# Shaping a minibinder for glutathione reductase

The binder covers a patch of helices, strands and loops on glutathione reductase from Eubacteriales, where aromatic side chains lie among many acidic ones. Every structure and binding outcome here comes from prediction, and nothing has been measured.

Target sequence: MEKLKAYLKNPCDQTLDALWEDSGSLFWVDWRDYDDAIVQYADGYLEDGDAVSAQVRDSSLERGFDMVITMGDKQVTVPYADSHADRDTTLIALSGILAPKYQLRWFMETLGGDTLAFCLLPAAAWAELEQEYTKPVVDFYFQPVTPESKMFALSMDEVWNLLEARREQNPTA

Starting binder, 72 residues: MEYEPLSPKDKDYKKRIFKRLRKYRFELNLFLFYKIIFILSEVVINNDFTEEEFEKYLDKMEAIVLEIIKKQ

Predicted structure:
């Protein structure tokens, strides 16, 4: 949390470098990661007494498997396309089952990479950050993962458009 | 051939490539920048670099990027 706050207070190369290496704040997803490994990464950021897990089962569909995410009394079957799984659908389903207690956000300085960073905090912790640094600043750097999110699935043209938009919208300008 | 997750070492190297070079993304053509990031990452994944070899590789690639920027 300390390095995340330092970055939000003064976004610059030094505070970015410190945050980038802080495994206490960020976990990283590569497009080659197994989808159940992503759930395991997120589990490591939950408060004591909370847990999230994934079960992979064989499927007759073209993708060959189903994945079920479990948190307490809640379960979700990840709604992959019949032919393939994808990291965005996994992350969106994960974000959904963690709500409302937790909120998963995409660290937007990783936009355009093929290994993306995410920050998972209690919703109350995000509210405190927004009160301290303002909602526009927090949302600019840490975008909530929602059912409308597109992350690994962005085309190169979409990445370019988003980077130009961020350049124009940078709250530190 | 089967796709496998990156080793922790290769994943770390990919993160460090992007971190080092992202500051040049607006000094290059954005398409060229992301193409360079992709190519450099694939070289690292397809080679078993030691930490020393990787650091030398990354320094050399940064120097090349700076030469490209200079010639624009």
């Amino acid at each position: 949390m300390e390095k995340l706050k330092a970055y939000l207070k003064n976004p610059c190369d030094q505070t970015l470098d410190a945050l980038w290496e802080d495994s206490g704040s960020l976990f990283w997803v590569d497009w080659r990661d197994y989808d159940d490994a992503i759930v395991q990464y997120a589990d490591g950021y939950l408060e004591d007494g909370d847990a999230v897990s994934a079960q992979v089962r064989d499927s007759s569909l073209e993708r060959g498997f189903d994945m079920v995410i479990t948190m307490g009394d809640k379960q979700v079957t990840v709604p992959y396309a019949d032919s393939h799984a994808d990291r965005d659908t996994t992350l969106i389903a994960l974000s959904g089952i963690l709500a409302p207690k937790y909120q998963l956000r995409w660290f937007m300085e990783t936009l355009g990479g093929d290994t993306l960073a995410f920050c998972l905090l209690p919703a109350a912790a995000w509210a405190e950050l927004e009160q301290e640094y303002t909602k526009p600043v927090v949302d600019f750097y840490f975008q909530p993962v929602t059912p409308e999110s597109k992350m690994f699935a962005l085309s190169m043209d979409e990445v370019w458009n988003l980077l130009e938009a961020r350049r124009e919208q940078n709250p530190t300008a | 051939m089967e796709y496998e997750p990156l080793s922790p070492k290769d994943k770390d190297y990919k993160k460090r490539i992007f971190k080092r070079l992202r500051k040049y993304r607006f000094e290059l053509n954005l398409f060229l920048f992301y193409k360079i990031i992709f190519i450099l990452s694939e070289v690292v994944i397809n080679n078993d670099f030691t930490e020393e070899e990787f650091e030398k590789y990354l320094d050399k690639m940064e120097a090349i990027v700076l030469e490209i920027i200079k010639k624009q």

Each variant carries one substitution in the binder and is compared with the parent sequence, the best design so far. Contact partners belong to the target unless stated otherwise.

## 1. R22K

In the binder's first helix, R22 rests against W20 and holds E109 through a salt bridge and a backbone hydrogen bond. Could R22K boost affinity?

No, predicted binding falls. Lysine keeps the salt bridge and touches L16 and W20, but loses the hydrogen bond. Arginine's broad guanidinium group is probably better at making these contacts together.

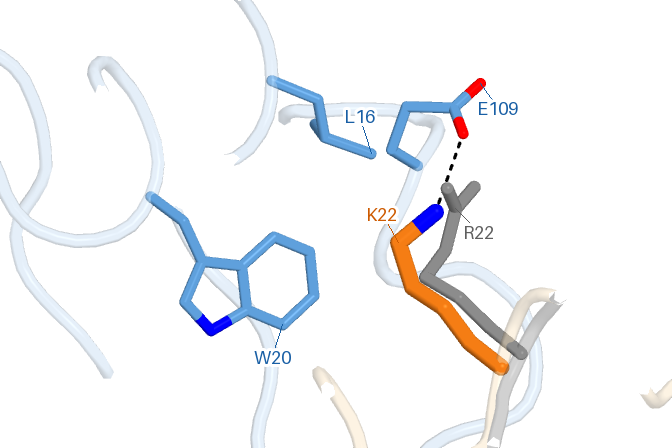
R22K beside L16, W20 and E109, with the old side chain gray, the new one orange and target residues blue. Only one of the repeated predictions is pictured each time, with dashes for its possible hydrogen bonds; the text counts only contacts that most of the models share.

## 2. F18Q

One turn earlier, F18 lies against W20, T110, G112 and G113. With F18Q, does the binder fare better or worse than the parent sequence?

Worse, by prediction. Glutamine still touches W20 and hydrogen-bonds to the T115 backbone, but leaves the loop glycines, while binder R22 loses its backbone bond to E109. A flat, nonpolar ring likely suits this surface better.

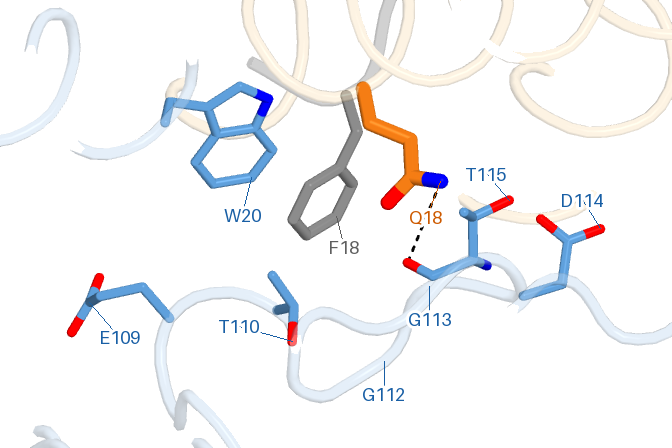
F18Q with target W20, E109, T110 and G112 through T115.

## 3. P5M

P5, in the binder's opening loop, touches target Y34. Would you expect P5M to help engagement?

No, modelled engagement seems unaffected. Methionine reaches D33 and A37 as well, but the wider contact brings no evident gain.

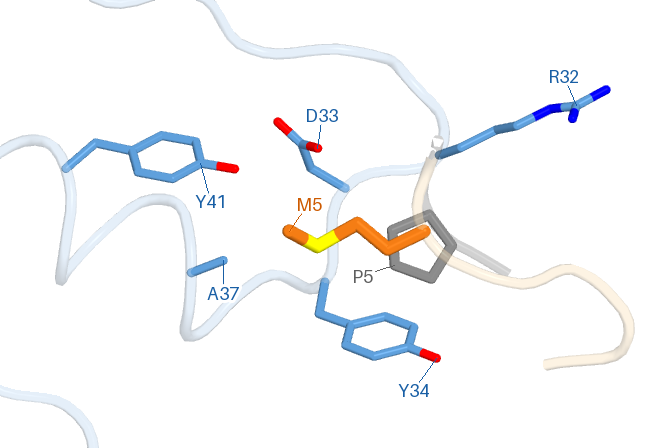
P5M near target R32, D33, Y34, A37 and Y41.

## 4. K15Q

K15, in the first helix, lies along W28 and T115. Does K15Q weaken the binder's hold?

Yes, the predicted hold is reduced. Glutamine touches W20 and W28 and hydrogen-bonds to W20, but leaves T115. Losing a positive charge near so acidic a surface may outweigh the new bond.

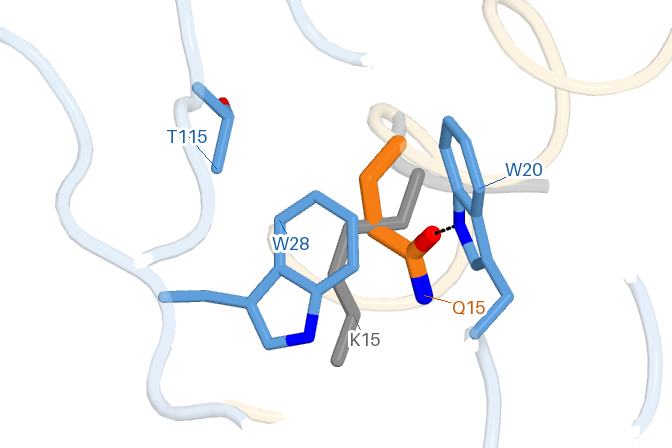
K15Q with target W20, W28 and T115.

## 5. I45V

I45, in the second helix, sits against R32. Could I45V strengthen binding?

No, computed binding stays level. The shorter valine only grazes R32, suggesting that this contact contributes little.

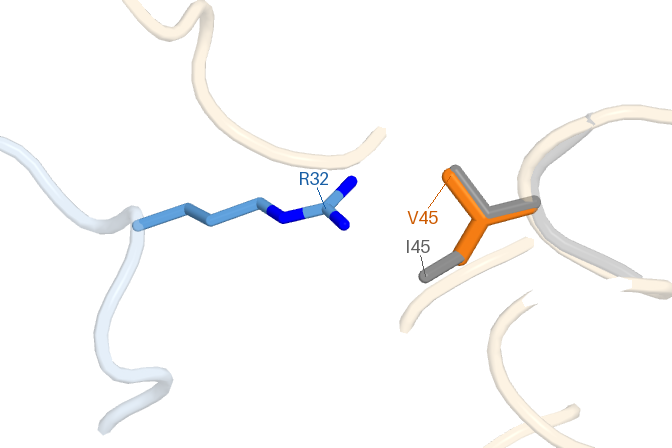
I45V beside target R32.

## 6. F26Y

F26, in the first helix, leans on R167. Is binding better or worse with F26Y?

Neither; the predictions look about equal. Tyrosine retains R167, touches L163 and hydrogen-bonds to its backbone. The new bond may merely repay the cost of taking the hydroxyl out of water.

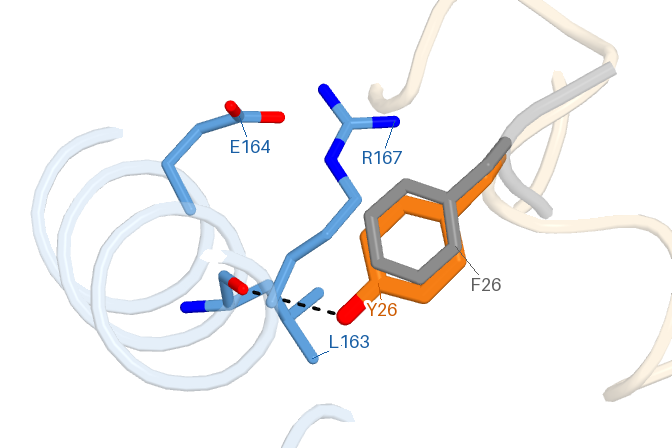
F26Y with target L163, E164 and R167.

## 7. F18Y

The F18 ring spans W20, T110 and the two loop glycines. Should F18Y help the binder engage?

No, it is expected to hinder engagement. Tyrosine hydrogen-bonds to the L111 backbone but loses T110, and binder R22 no longer nestles against W20 and E109. As with glutamine, a polar group here seems to unsettle the neighboring arginine.

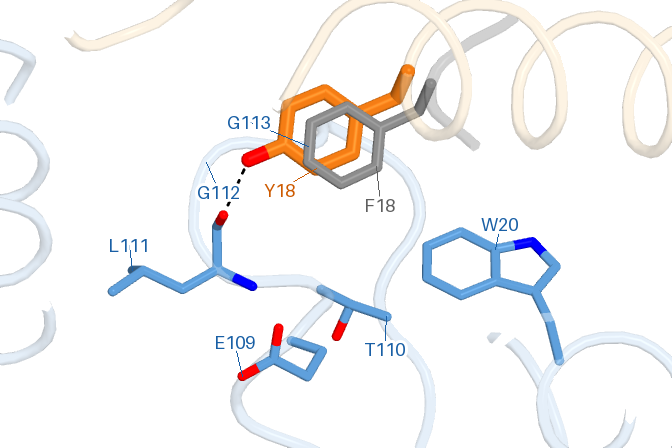
F18Y with target W20 and E109 through G113.

## 8. R22N

R22 bridges W20 and E109. Does R22N loosen the hold?

Yes, the modelled hold weakens. Asparagine keeps only the bond to the E109 backbone, which lysine lost. Together these variants suggest that the site needs charge, reach and hydrogen bonding in one side chain.

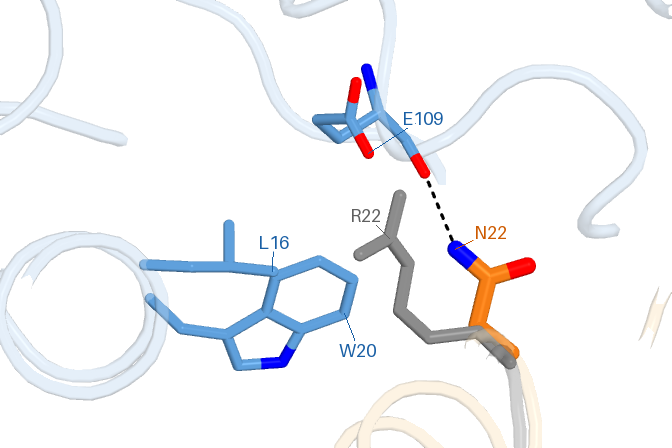
R22N with target L16, W20 and E109.

## 9. K11T

K11, in the first helix, lies against W28, hydrogen-bonds to its backbone and forms a salt bridge with D33. Could K11T raise affinity?

No, it lowers predicted affinity. Threonine loses these contacts and just brushes T115, presumably because it is short and uncharged.

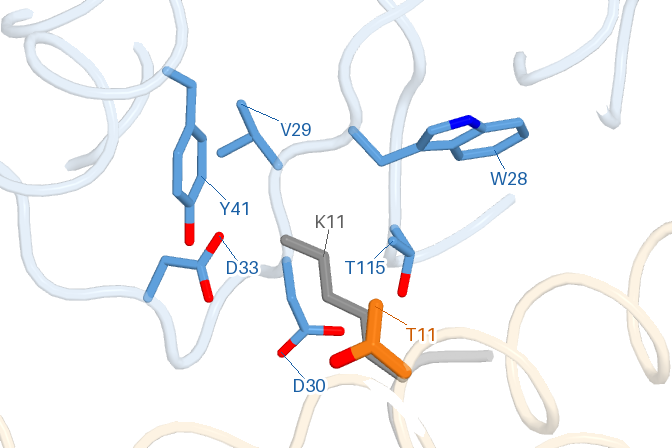
K11T with target W28, V29, D30, D33, Y41 and T115.

## 10. L30I

L30, in the second helix, rests on W160. Does the L30I variant grip the target more tightly or more loosely than the parent sequence?

Neither; computed binding is similar. Isoleucine keeps W160 and adds L163, so this hydrophobic patch appears to accept either shape.

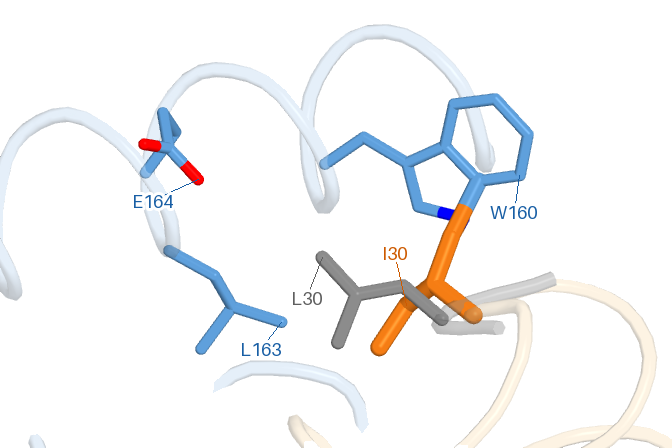
L30I with target W160, L163 and E164.

## 11. K19R

K19, in the first helix, touches W20 and pairs with E21. Would you expect K19R to help?

Yes, the prediction says it should. Arginine trades E21 for salt bridges with D13 and D17, hydrogen-bonds to the D13 backbone and lies against L16 and W20. Its guanidinium likely suits the neighboring aspartates, even though binder D12 now sits near the like-charged E21. K19R joins the parent sequence.

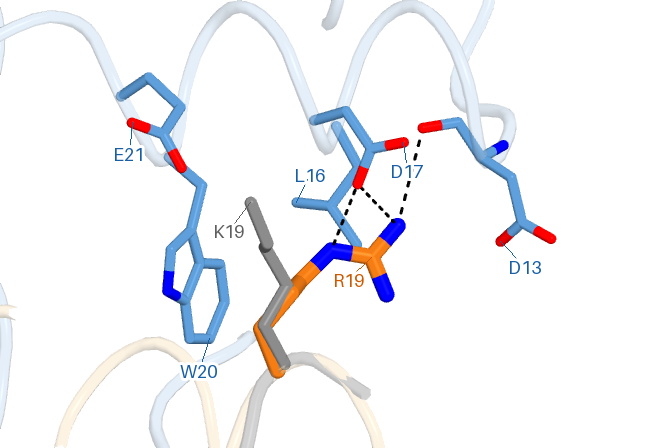
K19R with target D13, L16, D17, W20 and E21.

## 12. K14R

K14, also in the first helix, forms salt bridges with D30 and D114, close to the positive R32. Does K14R reduce the hold?

No, the predicted hold is unaffected. Arginine keeps the same charge partners and adds some packing against D114. Either basic residue seems sufficient.

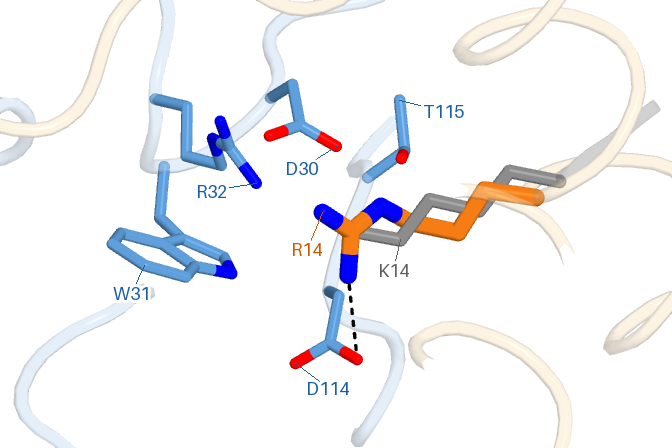
K14R with target D30, W31, R32, D114 and T115.

## 13. Y34K

The binder's Y34, in the second helix, initially touched L111, G112, M156, V159 and L163, but has no stable contact in the current parent sequence. Could Y34K boost affinity?

Yes, modelled binding improves. Lysine hydrogen-bonds to the G112 backbone and lies against M156. Its flexible chain probably finds a fit that the ring no longer does. Y34K is carried forward.

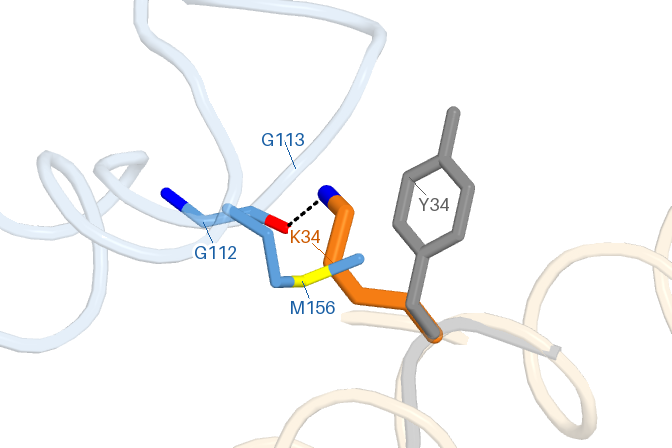
Y34K with target G112, G113 and M156.

## 14. E2D

E2, in the opening loop, makes no lasting contact with the target. Does E2D leave the binder stronger or weaker?

Neither, as far as the prediction shows. Aspartate keeps the charge and likewise finds no steady partner.

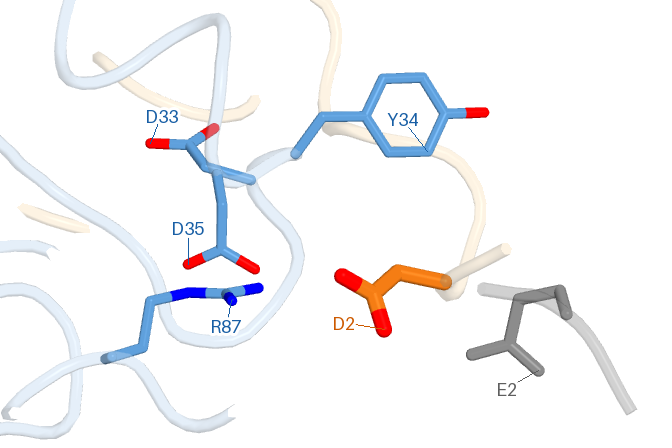
E2D near target D33, Y34, D35 and R87, with the old binder laid onto the new pose.

## 15. R25V

R25, in the first helix, originally paired with E109 but now rests against L163. Would you expect R25V to aid engagement?

Yes, it is predicted to help. Valine itself only skims W160 and L163, but binder K15 gains packing and a backbone hydrogen bond with W20, and binder F26 reaches E164. Removing a long, charged side chain may let the helix settle more closely. R25V is kept.

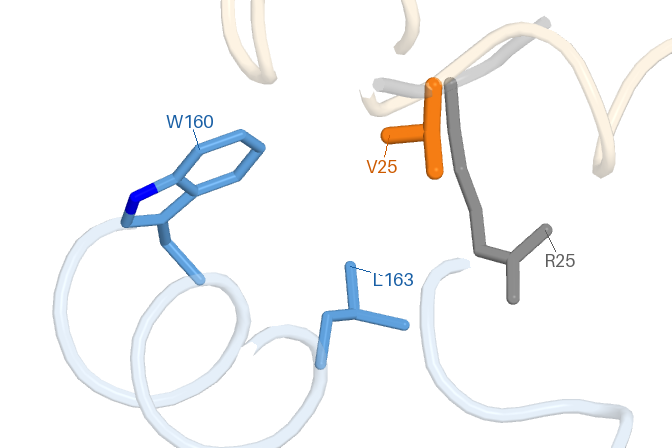
R25V with target W160 and L163.

## What the target wants

The best design combines K19R, Y34K and R25V. It is predicted to bind far better than the starting binder, with a confidently modelled interface.

Final sequence: MEYEPLSPKDKDYKKRIFRRLRKYVFELNLFLFKKIIFILSEVVINNDFTEEEFEKYLDKMEAIVLEIIKKQ

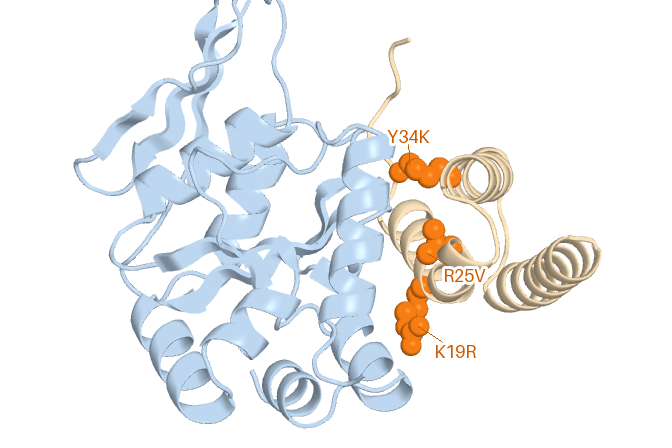
The final complex, with the target pale blue, the binder pale orange and side chains that differ from the start as orange spheres.

The predictions favor long, basic side chains along the binder's first helix: lysine at 11 for W28 and D33, lysine or arginine at 14 for D30 and D114, lysine at 15 beside W20 and E21, arginine at 19 for D13 and D17, and arginine at 22 for E109. Among them, phenylalanine at 18 covers W20 and the loop glycines.

Toward the target helix bearing M156, W160 and L163, they favor a small valine at 25 and a lysine at 34 that reaches the G112 backbone. Either aromatic residue tried at 26 serves, as does leucine or isoleucine at 30. Binder positions 2, 5 and 45 tolerate the substitutions tried.

The predictions argue against polar groups at 18, shorter neutral residues at 11 and 15, and replacing arginine at 22, even with lysine. A new hydrogen bond alone does not ensure better predicted binding, especially when it comes at the expense of existing contacts.